Substitutions in a minibinder against a bacterial RES domain-containing protein

Target sequence: MAAETRSFWRIVKHRYAAHAMDGEGARLYGGRWNLRDTTAVYLSESLSLAALELFVHLAPEDSRLRFVAIEVVVPADVAVETVGIGELPDDWTSEPPLEGTQRIGTEWCESMRTAFLRIPSAIVPGEWNVLLNPRHPDWQRCATGKPVAFGFDGRMWKK

Starting binder sequence: QEDELEEVLEEYRANLHQPPDQYNYLDLAYHLLRRRRSRSSSSSSSSSRERDDELIELFFEFLNNDDGDPERDERIVERMLRVLRQ

Computed backbone of the complex, before any changes:
Amino acid sequence: MAAETRSFWRIVKHRYAAHAMDGEGARLYGGRWNLRDTTAVYLSESLSLAALELFVHLAPEDSRLRFVAIEVVVPADVAVETVGIGELPDDWTSEPPLEGTQRIGTEWCESMRTAFLRIPSAIVPGEWNVLLNPRHPDWQRCATGKPVAFGFDGRMWKK
Amino acid sequence: QEDELEEVLEEYRANLHQPPDQYNYLDLAYHLLRRRRSRSSSSSSSSSRERDDELIELFFEFLNNDDGDPERDERIVERMLRVLRQ
Repeated sequence: MAAETRSFWRIVKHRYAAHAMDGEGARLYGGRWNLRDTTAVYLSESLSLAALELFVHLAPEDSRLRFVAIEVVVPADVAVETVGIGELPDDWTSEPPLEGTQRIGTEWCESMRTAFLRIPSAIVPGEWNVLLNPRHPDWQRCATGKPVAFGFDGRMWKK
Repeated sequence: QEDELEEVLEEYRANLHQPPDQYNYLDLAYHLLRRRRSRSSSSSSSSSRERDDELIELFFEFLNNDDGDPERDERIVERMLRVLRQ
């Protein structure tokens, strides 16, 4: 019988494909779920969610950029921790992100409890993104798929 | 501001042969340029807008280039710095 797996997704600019899982973007900029200087990789449970999470940050001129989608294949027995919505600060969806969720993800990274943390999407209620700690030993048990060209449909850039 | 973008581009050039760090510096530089263009559209300097437009074209030349030639990449960043320093 084939081993059970699950998949997570990340979309990056074509130029950065070889570095998609190094966590340096989050370390340099911070994110909703990490303070600056914390290495983390933001994934989504579906390719469509990954696309929406990227698209909300694009400007019209970014239609000229090339992107790739990368599948992360995770063995079913790799632990994934989940953050419950009841544990979140009331203002967790704020833009820009606030320190409450940043501390949650940073503390999780520092704990080394799991390689993955399921976090709710601030954009699509009921759907989930996934934080990867690339320093966690269980990351070595995962595989990444070959990068596949990804394009946003031209109709998405209207207006 | 101009000083922050220039500093980030100089950091890229200093780290040209250390690939993981160099790509993150250029992504930061692109982010700074876009934020700056958003603000400059409300201040009416036409020469500043033309310079920013030229910088964005140079960033697309870099970002869409897929052969990873360090000498070409360095030449593009030198052109960016020259444009920024006008």

Every structure and binding outcome here is a computed prediction, and none was measured.

What does N65L do to the starting binder's interaction with the target?

Prediction: It tightens the interaction. N65, in the loop after the binder's third helix, hydrogen-bonds through its backbone to target R15, whereas leucine only grazes target H14 and R15. The benefit may come from a shift in the loop, since binder D66 gains a hydrogen bond to target H14 and binder D67 a salt bridge to R15. This variant becomes the best design so far.

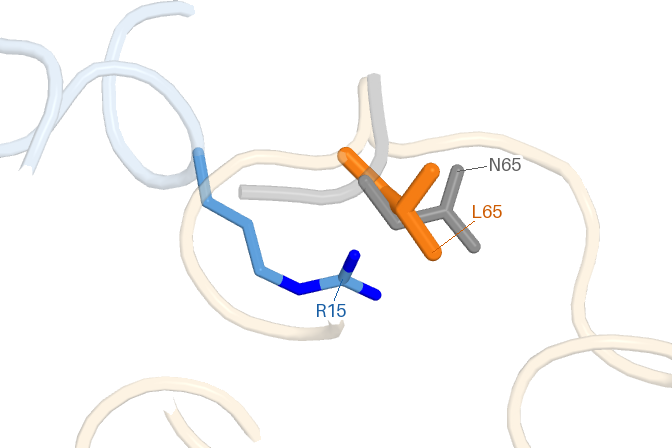
N65L beside target R15, with the old side chain gray, the new one orange and target residues blue. Throughout, dashed lines are the polar contacts of just the one model drawn; the text goes by what most predictions agree on, which may be fewer bonds.

If we introduce N64Y into that design, should we expect it to improve?

Prediction: No, expect a steep decline. N64 ends the binder's third helix, hydrogen-bonding to the backbone of target R64 and R66 and resting against target L65 and R66. With tyrosine, no reliable bound arrangement emerges. A bulky ring probably cannot replace a small amide so close to the target's backbone. N64 stays.

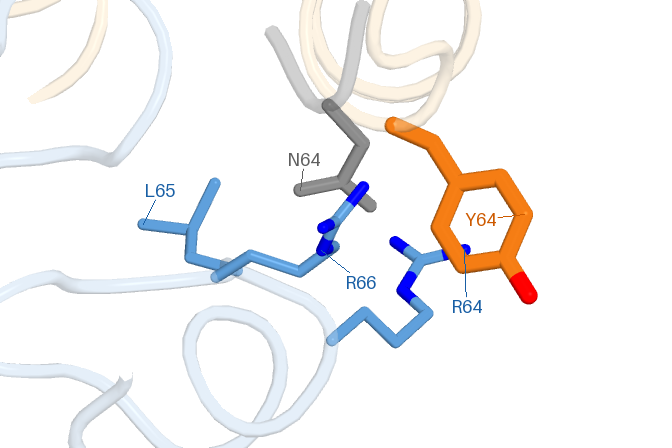
N64Y with target R64, L65 and R66.

How does R72D, in the binder's fourth helix, look for binding?

Prediction: Very poor; binding deteriorates sharply. R72 lies near the similarly charged target R15, but aspartate finds no lasting partner there. Binder D67 loses its salt bridge to R15 and binder N64 its packing on target L65, although binder D66 gains a bridge to target R66. Arginine may help organize the binder's acidic loop, and it is retained.

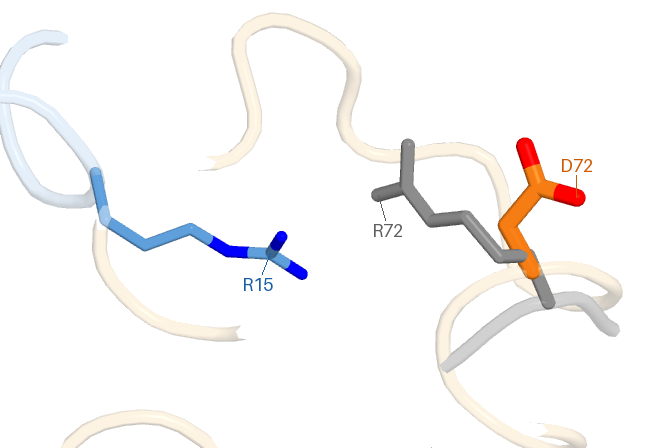
R72D near target R15.

What does N24A/E57D do to the interaction?

Prediction: It strengthens the interaction. In the binder's second helix, alanine gives up N24's hydrogen bonds to the backbone of target E24 and G25, while keeping contact with target L28 and Y29. In the third helix, the shorter D57 preserves the salt bridge to target R64. The contacts do not explain the gain, and neither substitution is tested alone. Both are carried forward.

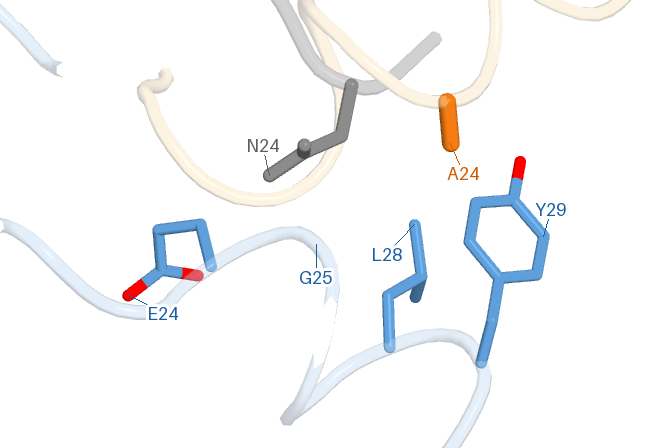
N24A with target E24, G25, L28 and Y29.

If we add F60I, should we expect the binder to improve?

Prediction: Yes, improvement is expected. Isoleucine, in the binder's third helix, nestles against target E61, R64 and L65 just as phenylalanine does, and binder R34 gains a salt bridge to E61. The more compact hydrophobic side chain may fit this patch better and leave E61 freer to pair. F60I joins the best design so far.

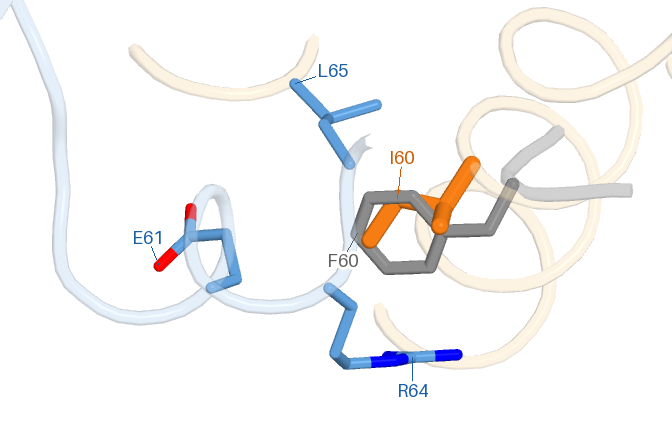
F60I against target E61, R64 and L65.

How does N64M look for binding?

Prediction: Poor; binding weakens. Methionine still lies against target L65 and R66 and keeps the hydrogen bond made by its own backbone, but it cannot supply asparagine's side-chain bonds to the backbone of target R64 and R66. Binder D66 also loses its bond to target H14. As with tyrosine, the missing amide is a likely cause, so N64 remains.

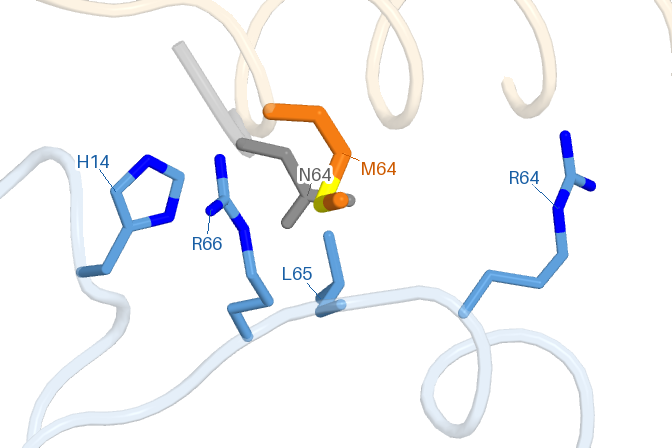
N64M with target H14, R64, L65 and R66.

What does L26N/D57W/L65E do to the interaction?

Prediction: It loosens the interaction greatly. Binder position 26 moves from the edge of target R15 and Y16 to target L28 and Y29, suggesting a displaced second helix, and binder D27 and L63 lose interactions with Y16. W57 leans on target R64 but cannot form a salt bridge, while binder E65, like leucine, only brushes target H14 and R15. The blame cannot be apportioned, and all three are dropped.

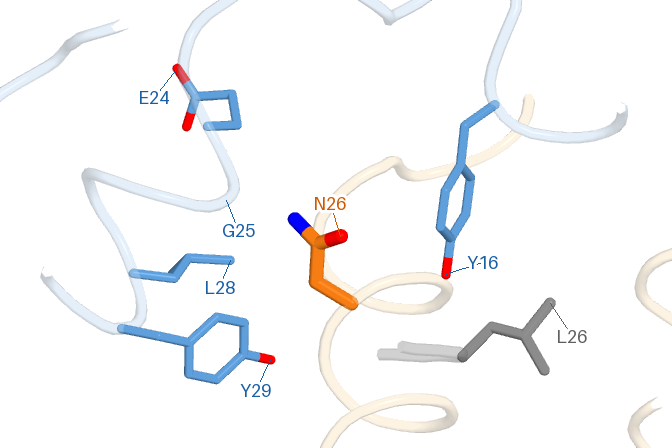
L26N with target Y16, E24, G25, L28 and Y29, the old binder laid onto the new pose.

If we introduce F62H/D67L/R72M, should we expect an improvement?

Prediction: No, expect a severe decline, with no dependable placement on the target. Beforehand, binder F62 lies against target R15 and hydrogen-bonds to it through the backbone, with binder D67 and R72 close by. The variant makes position 62 more polar and strips two charges, perhaps unsettling the region around R15. No single culprit can be named, and none of the three is kept.

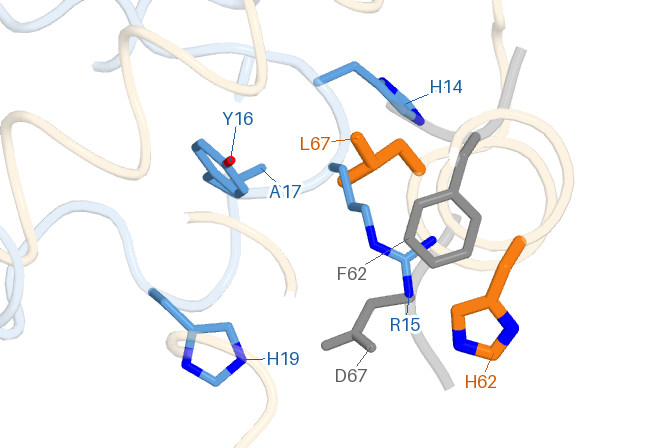
F62H and D67L near target H14, R15, Y16 and H19, the variant laid onto the earlier design's pose.

How does D21V/Y23D look for binding?

Prediction: Promising: binding improves. Early in the binder's second helix, D21 has no lasting contact, and valine lightly touches target E24. Y23 spans target R15, Y16 and H19, whereas aspartate meets only Y16, and binder P19 now settles against H19. Moving a negative charge away from E24 and toward R15 may help, though the two effects cannot be separated. This is now the best design so far.

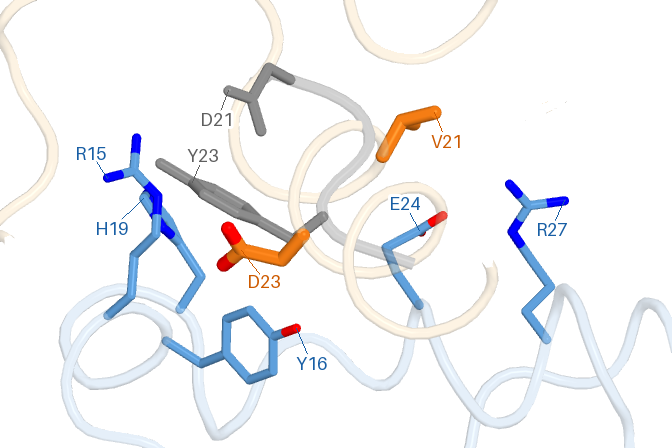
Y23D and D21V with target R15, Y16, H19, E24 and R27.

What does V21W do to the interaction?

Prediction: Nothing notable; the interaction holds. Tryptophan lies more fully against target E24 than valine does, but a large ring on a charged, probably exposed side chain seems to earn little. The binder keeps V21.

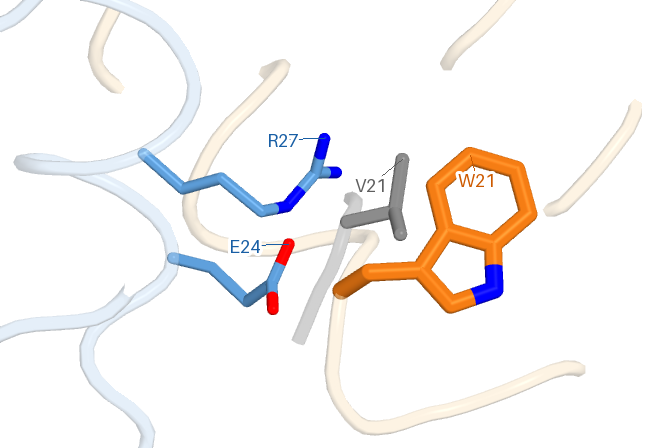
V21W beside target E24 and R27.

If we introduce R34N/F62Y, should we expect the binder to improve?

Prediction: No, expect no meaningful change. In the binder's second helix, asparagine forfeits R34's salt bridge to target D62 and only skims target A59 and E61. Binder Y62 keeps phenylalanine's contacts with target R15 and adds a hydrogen bond to it. A loss and a gain may cancel, or both may be minor. Neither substitution is adopted.

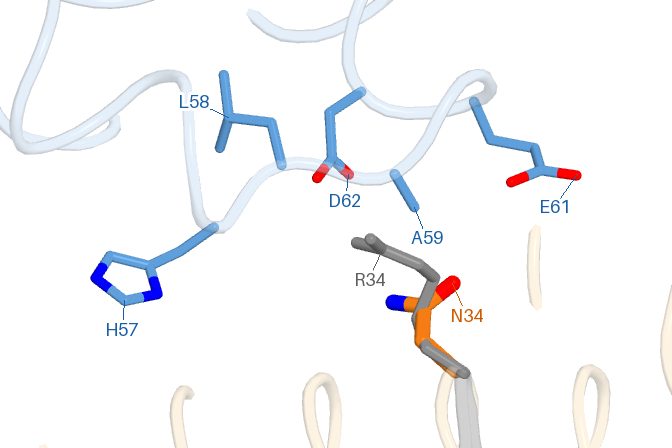
R34N with target H57, L58, A59, E61 and D62.

How does Y12K, in the binder's first helix, look for binding?

Prediction: Unfavorable; binding deteriorates. Y12 only just reaches target R15, and lysine puts a positive charge beside it. Although binder D23 gains a salt bridge to R15, binder F62 loses its backbone hydrogen bond there and binder R34 leaves target A59. Repulsion plausibly disturbs the position of R15. Y12 stays.

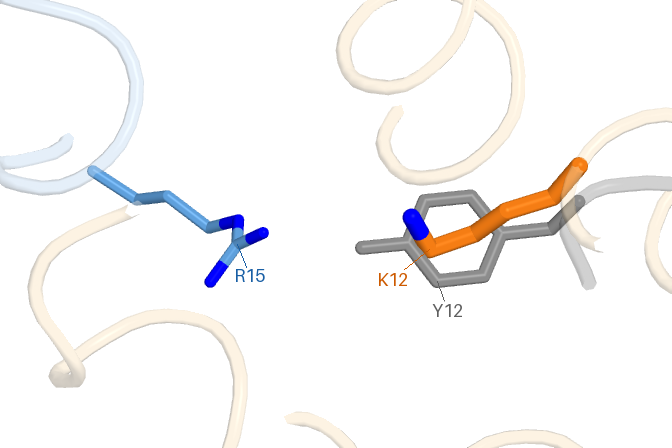
Y12K near target R15.

What does L26D/N64K do to the interaction?

Prediction: It weakens the interaction drastically, leaving no trustworthy model of the complex. Binder L26 rests on target Y16, a contact ill suited to aspartate. Binder K64 replaces the backbone-binding amide with a positive charge between target R64 and R66. The result agrees with the earlier losses at position 64, but L26D may contribute too. Both are discarded.

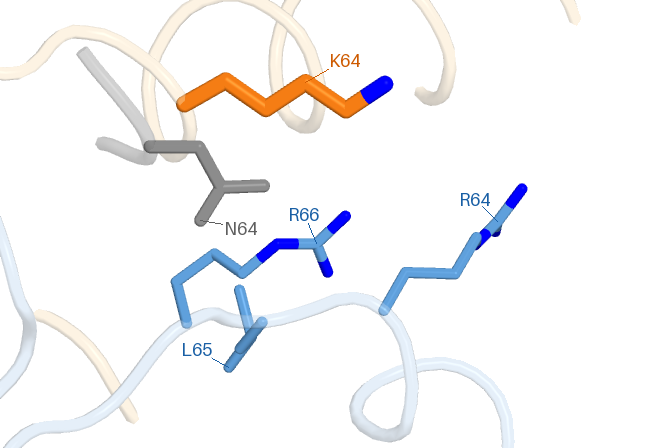
N64K with target R64, L65 and R66.

If we introduce Y25I/L28H/R37Y, all in the binder's second helix, should we expect an improvement?

Prediction: Yes, binding should improve. Binder I25 stays peripheral, grazing target L28 as well as Y29. Binder H28 lies against Y29 as leucine does, now ring against ring. Binder Y37 trades a salt bridge with target E61 for packing, and binder V21 closes in on target E24. Better shape matching could be responsible, but no one substitution can take the credit. All three enter the best design so far.

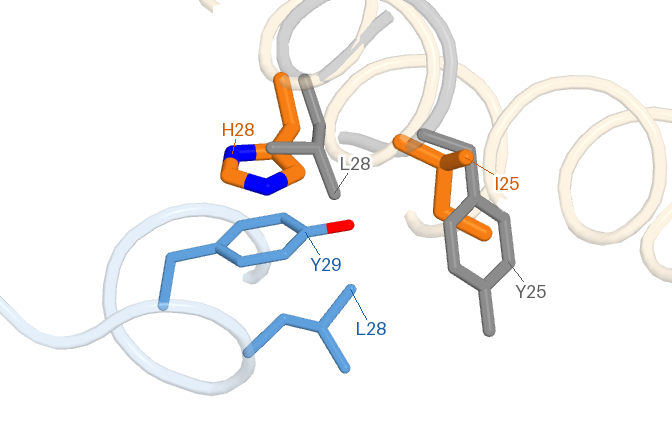
L28H and Y25I beside target L28 and Y29.

How does Y30W look for binding?

Prediction: Unremarkable, with binding essentially unchanged. In the binder's second helix, tryptophan preserves tyrosine's hydrogen bond to target D62 and swaps contact with target K13 for E61, D62 and L65. Binder R34 picks up a bond to the backbone of target H57, but both R34 and binder I60 lose interactions with E61. The larger ring appears merely to redistribute contacts, and Y30 is retained.

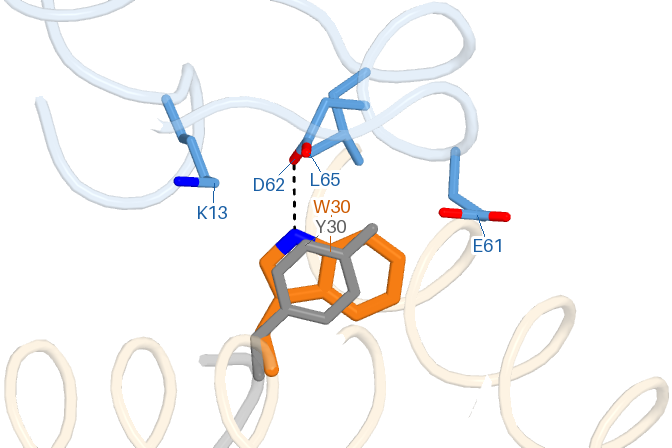
Y30W with target K13, E61, D62 and L65.

What does P20G/F62L do to the interaction?

Prediction: Very little; the interaction holds. Binder G20 largely gives up proline's packing on target H19 and D22. Binder L62 keeps both the packing and the backbone hydrogen bond at target R15, to which binder Y12 now also bonds. An aromatic ring therefore seems optional at position 62. Neither substitution is carried forward.

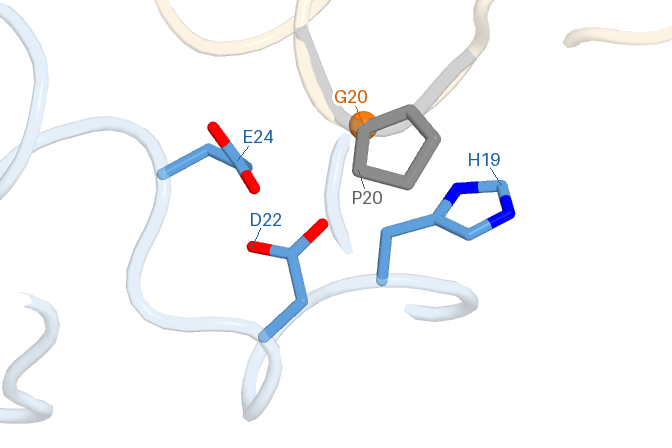
P20G with target H19, D22 and E24.

The best design overall carries D21V/Y23D/N24A/Y25I/L28H/R37Y/E57D/F60I/N65L. It is predicted to bind far better than the starting binder, with a confidently modelled interface.

Final binder sequence: QEDELEEVLEEYRANLHQPPVQDAILDHAYHLLRRRYSRSSSSSSSSSRERDDELIDLFIEFLNLDDGDPERDERIVERMLRVLRQ

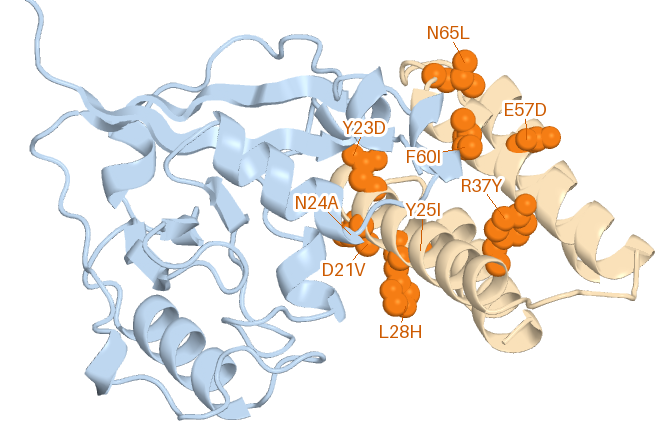
The final complex, with the target pale blue, the binder pale orange and side chains that differ from the start as orange spheres.

What does this target want from a binder?

The predictions favor asparagine at binder position 64, where its amide bonds to the backbone of target R64 and R66. Nearby, they favor a compact hydrophobic residue at 60 and leucine at 65, with an acid at 57 facing target R64. Binder L63 lies across target K13, Y16 and L65, and binder D27 pairs with K13 and bonds to Y16, though neither is varied.

Around target R15, the favored design has a hydrophobic or aromatic residue at binder position 62, D73 as a salt-bridge partner, and R72 despite its charge. Along the second helix, it places a small residue at 24 and histidine at 28 toward target E24 and Y29, while a hydrogen-bonding ring at 30, R34 and Y37 meet target E61 and D62.

The predictions argue against replacing binder N64, putting lysine at 12 or putting aspartate at 72. Polar replacements for L26 also look risky, though they appear only alongside other substitutions. Tryptophan at 21 or 30 brings no expected gain, so more contact alone is not enough.